Fitting an antibody to a charged helix and its neighboring loops

A surface crowded with both positive and negative side chains poses an awkward chemical problem. A binder must make up for the water it strips from each charge, yet a group that attracts one residue may repel the next. This site, on an arginine--tRNA ligase from an Anaerolineales bacterium, presents such a mixture along a helix and two nearby loops.

The target sequence, possibly a single domain of the enzyme, is: MQYGHARIASIFRKAQEEGAALEGGDVSLLTHPSEITLVREMLRLREIVAHAAENLAPHYLTYYAQDLATAFHAFYRDCRVVSEDAALTAARLKLVKAAQITLANTLRLMGMSAPERM

The starting antibody Fv is: VH: QVHLVQSGSELKKPGASVKVSCKASGYTSTLPYAKWVRQAPGQGLEWMGWIDAGAGQQAYAQGFTGRFVFSLDTSVDTAFLEISSLKTEDTGIYYCATLNPKSKPGKPNPSGVRLVWGRGTLVTVSS VL: QSVLTQPPSASGTPGQSVNISCSGSSSIIKDNLVYWYQQLPGTAPKLLIYRNKKRPSGVPDRFSGSKSDTSASLAISGLRSEDEADYYCATTDRNTDIELFGGGTKLTVL

Structure prediction before any mutation:
């Protein structure tokens, strides 16, 4: 959780320093196994939310957040986000942005479903 | 447009402390981030680390994890480097740098990569 | 000492070309972006090259960068007396996000 959040901040800070943009990013360039795994984990959020609601089991969101962070870590280990390849960089920055949004949505849902002490 | 104004030279004795300031001027938004670099006399450049107020994060290079403390006061757009228990080998020029305010995450930057650098602060530690 | 190794000095005469090398492991050079900085005497460093070979606006095209798996090179063509400076290569450690400078190369223009 904390690793994925910190890493994403560092990626965008680096992209900002490099003047790298995600505009025109072609997600069809994302063919690496770690990229595909991360995309699949992001797509699971809707199902996890429904499952947690049906079973009154908010801890499913916690497990999902850990799975998402693990997939992001593997992606970052295996793939260089900002590189000489401008097209691949834009595609990977788009993936990182989608992961950032998915993680933020997951954390927001965890706060809604498990409020701090009443 | 954006300038980093660093505090003036310091002459200190071993065992003292120093606090170097790095104030952003001409910024249209809050100073989010600062990097620090040391250059000892006749030596090369060393990245000391960075602080990011927006992300609530900071990191120190090996060799700078003890007596060196970064802070950033967003209310006055000023980054600080504090060095405690000064040693003679701490003598050097200390530079700060930050992100160009026209550089935005994920957006085109027509001017290219931009760090804005301070002019450096000389810290002399001598008995 | 430095994980990025540069020759301590280089020299040339006006109008010549000079190359300044920067060596390291594959995990430092191949896997990361390389930057070059110029430091004129008494001044802060100035970025010359980023993303291995790109120039910021205002940097003349006689400065160029190139990279292989374990080495990067800064080439300066049409050498001028104002190019007399210290030159540093740099990368970022992906695991720590701490940047690394090479040891620097003092360029003398004779």

All structures and binding effects here are model predictions, and experiments might tell a different story. Binder residues carry H: or L: for the heavy or light chain, target residues have no prefix, and numbering is sequential along each chain. In each trial, a script makes replacements in the incumbent, the best design so far.

Trial 1 is H:R114→K/L:L33→V. The arginine, in CDR-H3, grazes E17, while the leucine, in CDR-L1, rests against V82 and S83 in a target loop. Predicted binding is reduced. The lysine finds no lasting contact and the valine only brushes E18 and V82, suggesting that the shorter side chains lack the reach.

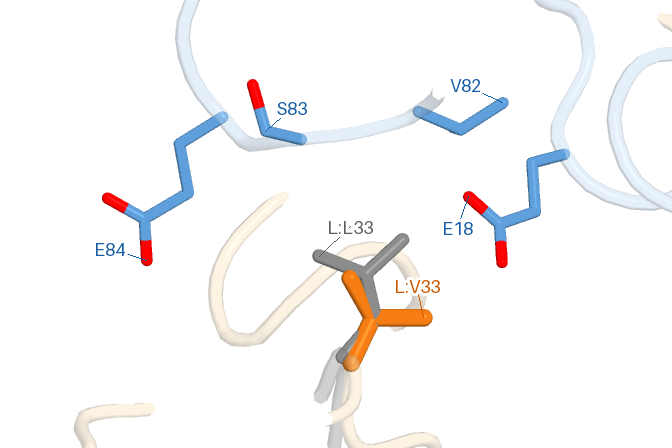
L:L33→V near E18, V82, S83 and E84, with the old side chain in gray, the new one in orange and target residues in blue. In every panel, a dashed line is a polar contact in that particular model; the text counts only contacts that most of the models share.

Trial 2, L:L33→F/L:Y35→K, changes the same leucine and a CDR-L1 tyrosine that lies against E18 and hydrogen bonds to both it and K14. The pair is predicted to be damaging. Phenylalanine covers E18, V82 and S83, and lysine forms salt bridges with E17 and E18, but hydrogen bonds from CDR-L3 to K14 and R7 disappear. The new ion pairs may not repay the lost tyrosine and the disturbance around it.

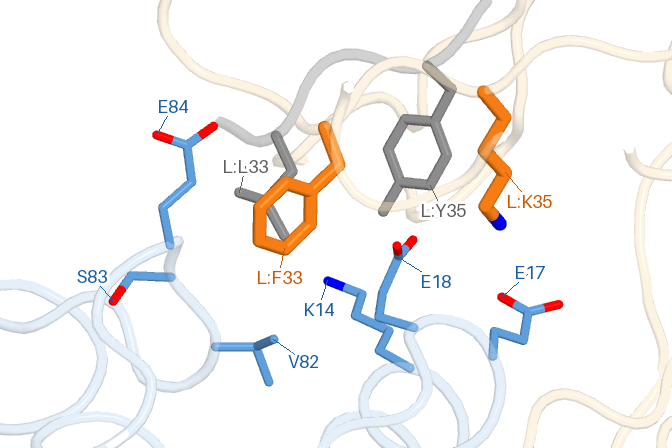
L:L33→F/L:Y35→K amid K14, E17, E18 and V82 to E84.

Trial 3 makes H:Y33→E/L:D97→E. The CDR-H1 tyrosine leans on R13, and the CDR-L3 aspartate pairs with R7 and hydrogen bonds to S10. Predicted affinity decreases sharply. Both glutamates form salt bridges with R13, and L:E97 keeps R7, but the S10 bond is gone and H:E33 sits close to E17. Repulsion there, along with the loss of ring packing, plausibly outweighs the added attraction.

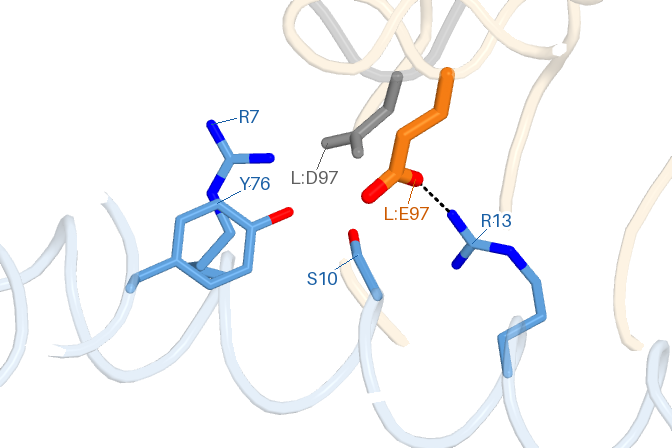
L:D97→E with R7, S10, R13 and Y76.

In trial 4, H:P105→R/H:R114→E replaces a CDR-H3 proline with no stable contact and the arginine that grazes E17. This is expected to reduce affinity. The new arginine just reaches E23, and the glutamate settles against Q16 and E17. An acid beside E17 may be unfavorable, as may freeing a backbone that proline had constrained.

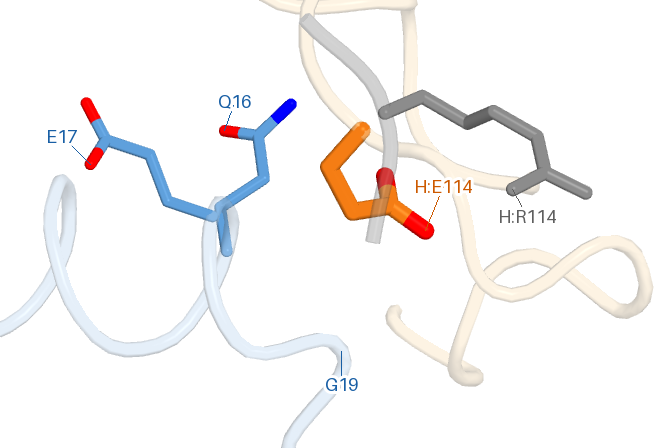
H:R114→E beside Q16, E17 and G19.

Trial 5, H:G56→A/L:I29→F, alters positions in CDR-H2 and CDR-L1 that have no steady hold on the target. The pair is predicted to be tolerated, with binding essentially unchanged. Neither new side chain engages the target, which probably explains the indifference. The starting design remains the incumbent.

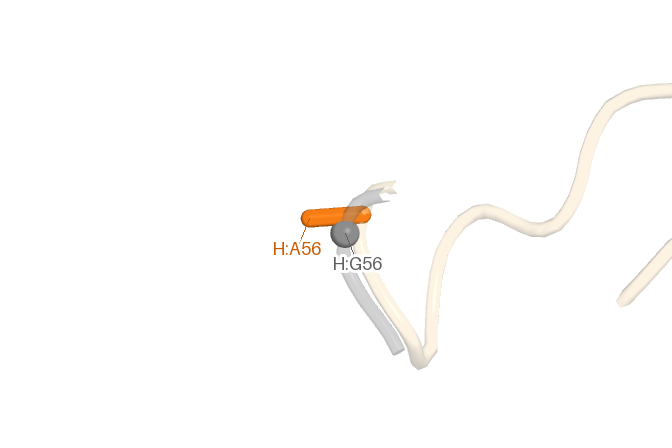
H:G56→A, with no target residue near enough to draw.

Trial 6 is H:Y33→R/H:P108→A, replacing the tyrosine on R13 and a CDR-H3 proline that lightly touches A21 and E23. Predicted affinity decreases. Arginine forms a salt bridge with E17, and alanine skims G19 and A21. However, H:W50 loses its packing on R13, and CDR-L3 loses hydrogen bonds to R7 and S10. Either charge at H:33 may be awkward, since the position lies between R13 and E17.

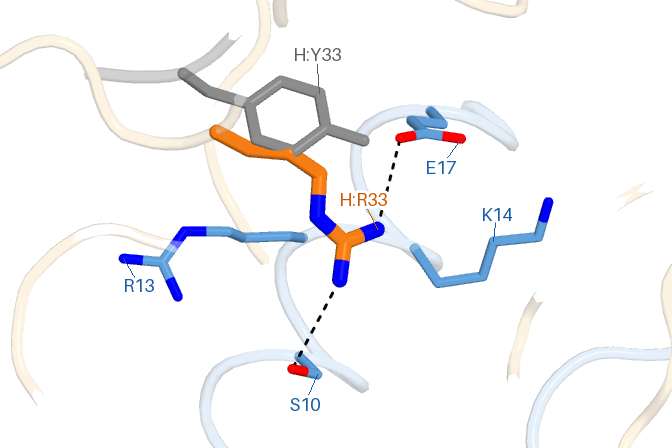
H:Y33→R among S10, R13, K14 and E17.

Trial 7, H:Y33→N/L:L33→N, puts asparagine in place of both the tyrosine on R13 and the leucine on V82 and S83. Predicted binding is reduced. H:N33 scarcely reaches E17, while L:N33 hydrogen bonds to the V82 backbone. Although H:R114 gains contacts with E17 and E18, small neutral amides seem poor substitutes for two packing surfaces.

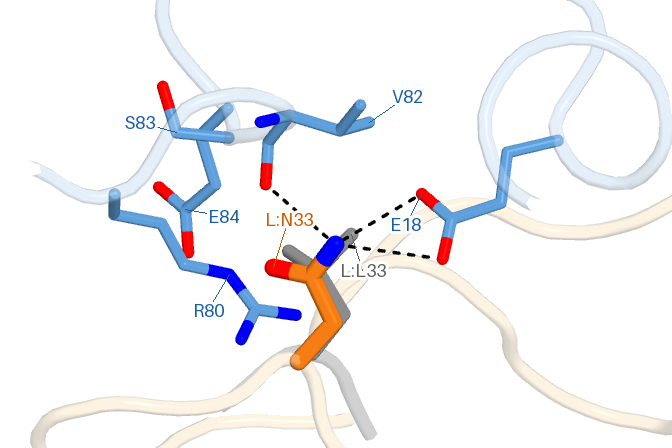
L:L33→N near E18, R80 and V82 to E84.

Trial 8 brings H:Q57→F/H:V113→K. The CDR-H2 glutamine sits against A6, and the CDR-H3 valine against E17 and E18. The combination is predicted to be damaging. Phenylalanine spreads over Q2, H5 and A6, but lysine makes no stable contact despite the acids nearby. The loss of the valine's packing, or of CDR-L3 hydrogen bonds to R7 and S10, could be responsible.

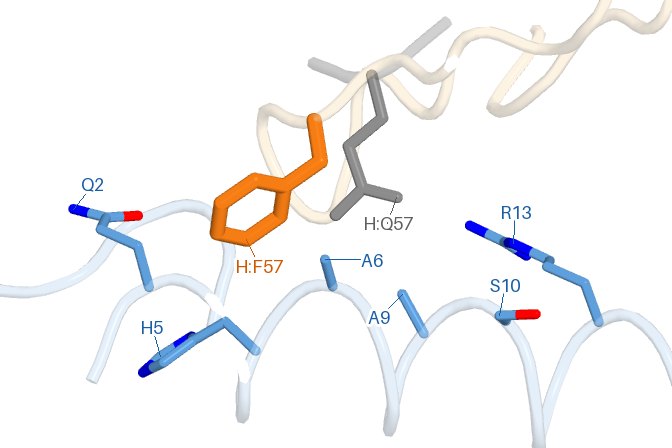
H:Q57→F with Q2, H5, A6, A9, S10 and R13.

Trial 9, H:V113→I/L:V34→I, enlarges that valine on E17 and E18, together with a CDR-L1 valine that has no regular target contact. Predicted affinity increases, and this design becomes the incumbent. H:I113 lies against E18, and H:L115 gains a backbone-to-backbone hydrogen bond with E17, although H:Q57 leaves A6. L:I34 stays off the target. CDR-H3 may be better seated, but the credit cannot be divided between the replacements.

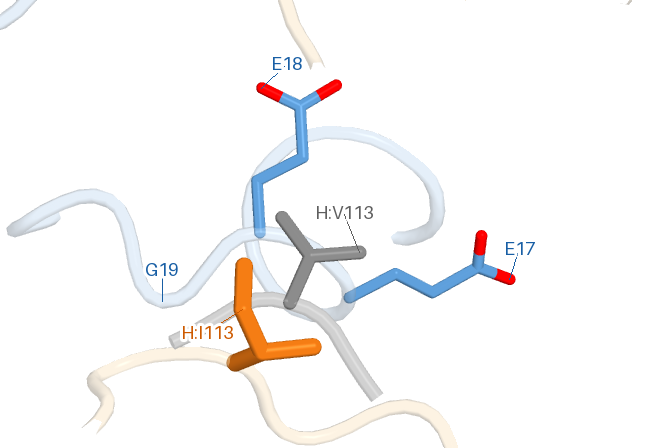
H:V113→I next to E17, E18 and G19.

Trial 10 is H:P108→G/H:I113→P. In the new incumbent, the proline has no lasting contact and the isoleucine rests on E18. The pair is expected to enhance affinity, and both replacements are carried forward. H:P113 only grazes E17 and E18, and the H:L115 backbone bond is lost. In exchange, H:G108 bonds backbone to backbone with E23, and H:P105 settles onto G19, A20 and A21. Flexibility at one point and rigidity at another may let CDR-H3 follow the target loop that leaves the helix.

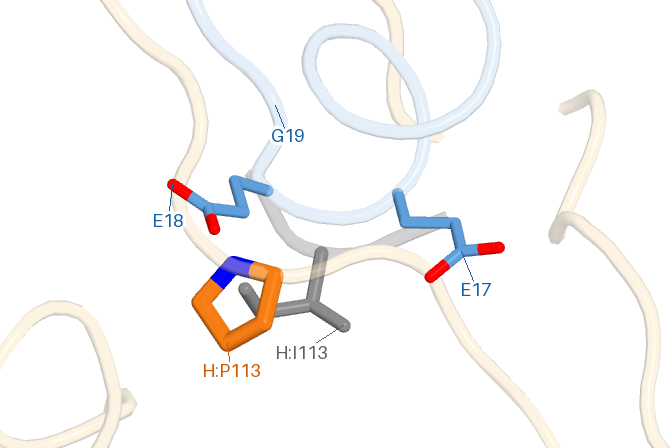
H:I113→P alongside E17, E18 and G19.

Trial 11 combines L:K30→R/L:N52→G/L:E99→D. The CDR-L2 asparagine touches and hydrogen bonds to E84, whereas the CDR-L1 lysine and CDR-L3 glutamate have no steady partners at this stage. Predicted binding is reduced. Aspartate gains a salt bridge with K14 and arginine remains unengaged, but glycine hardly contacts E84. The H:G108 bond to E23 and a salt bridge from L:R51 to E18 also vanish. Losing the amide's hold on E84 is one likely cost.

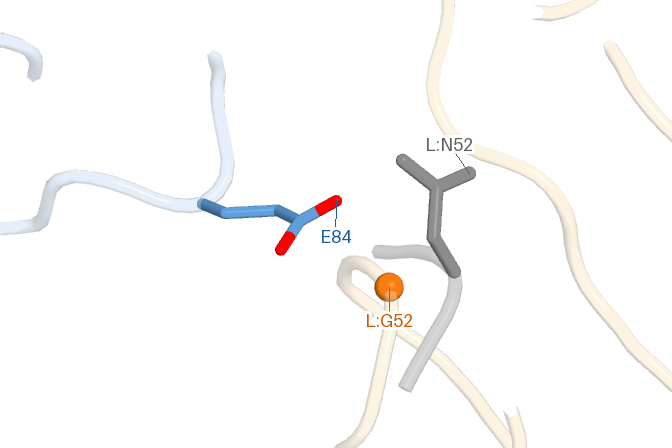
L:N52→G opposite E84.

Trial 12 makes H:S111→G/L:R94→Q. The CDR-H3 serine shares a backbone hydrogen bond with G19. The CDR-L3 arginine lies along Y76 and R80, despite the latter's like charge, and its side chain bonds to the backbones of Y76 and C79. The pair is predicted to be severely damaging. Glutamine keeps only the bonds from its own backbone to R7 and Y76, glycine loses G19, and H:P105 lifts off G19 to A21. The size of the drop probably reflects loosening at both target loops at once.

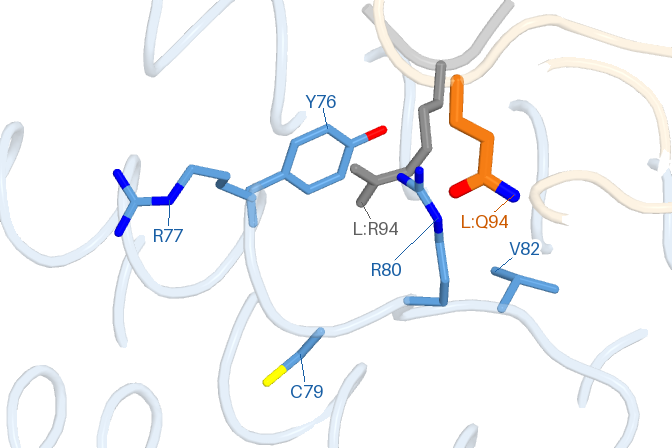
L:R94→Q with Y76, R77, C79, R80 and V82.

Trial 13 is H:G112→E/L:K30→R/L:R51→N. The CDR-H3 glycine brushes E18 and G19, and the lysine has no stable contact. The CDR-L2 arginine rests on E18, forms a salt bridge with it and hydrogen bonds to the S83 backbone. Predicted binding is improved, so all three enter the incumbent. Asparagine keeps the packing and the S83 bond, exchanging the salt bridge for a hydrogen bond to E18. H:E112 touches as lightly as the glycine did, and L:R30 finds no partner. A compact amide evidently can serve between E18 and S83, but the contacts do not explain the gain.

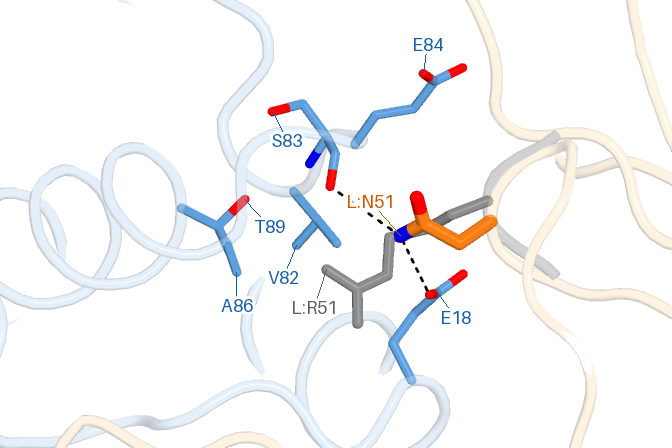
L:R51→N near E18, V82, S83, E84, A86 and T89.

Trial 14 introduces H:L115→Q/L:Y35→R/L:N95→D. The CDR-H3 leucine sits against E17, the tyrosine lies on E18 and hydrogen bonds to it, and the CDR-L3 asparagine bonds to R7 through its backbone. Predicted affinity decreases. Aspartate retains that backbone bond, but glutamine loses E17, as does H:Y33, and arginine ends up near the positive K14. As with lysine in trial 2, a base at L:35 may be a poor exchange for a neutral ring between opposite charges.

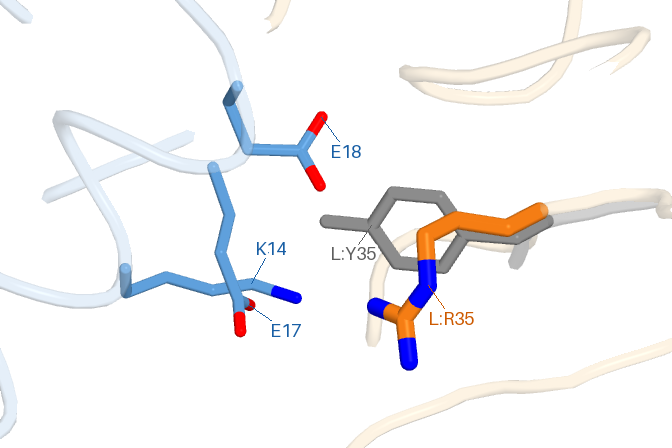
L:Y35→R with K14, E17 and E18.

The best design overall comes from trial 13, and its predicted binding is greatly improved over the start, with a confidently modelled interface. It differs by H:P108→G/H:G112→E/H:V113→P/L:K30→R/L:V34→I/L:R51→N.

Its sequence is: VH: QVHLVQSGSELKKPGASVKVSCKASGYTSTLPYAKWVRQAPGQGLEWMGWIDAGAGQQAYAQGFTGRFVFSLDTSVDTAFLEISSLKTEDTGIYYCATLNPKSKPGKGNPSEPRLVWGRGTLVTVSS VL: QSVLTQPPSASGTPGQSVNISCSGSSSIIRDNLIYWYQQLPGTAPKLLIYNNKKRPSGVPDRFSGSKSDTSASLAISGLRSEDEADYYCATTDRNTDIELFGGGTKLTVL

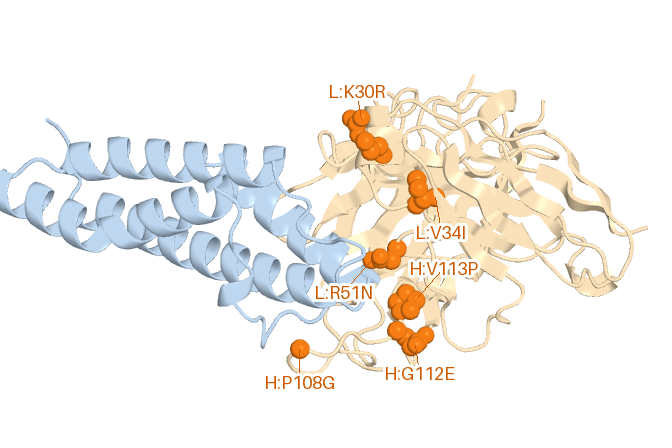
The final complex, with the target in pale blue, the binder in pale orange and side chains that differ from the start as orange spheres.

Because replacements always come in groups, lessons about single positions are inferences. Along the charged helix, the predictions favor aromatic and aliphatic packing: H:Y33 and H:W50 on R13, H:L99 and H:L115 on E17, and L:Y35 on E18, with both tyrosines also supplying hydrogen bonds. Well-placed charges complete this surface, with H:D52 meeting R13, H:K35 meeting E17 and L:D97 meeting R7.

At the loop from G19 to E23, the predictions favor a CDR-H3 shaped for backbone bonding, with H:P105, H:G108, H:S111 and H:P113. Around the other loop, they favor a long arginine at L:94, an acid at L:31 for R80, leucine at L:33 on V82 and S83, and amides at L:51 and L:52 for the S83 backbone and E84. They argue against shortening L:R94 or L:L33, stripping the side chain from L:N52, and trading either H:Y33 or L:Y35 for a charge, even one that promises another salt bridge.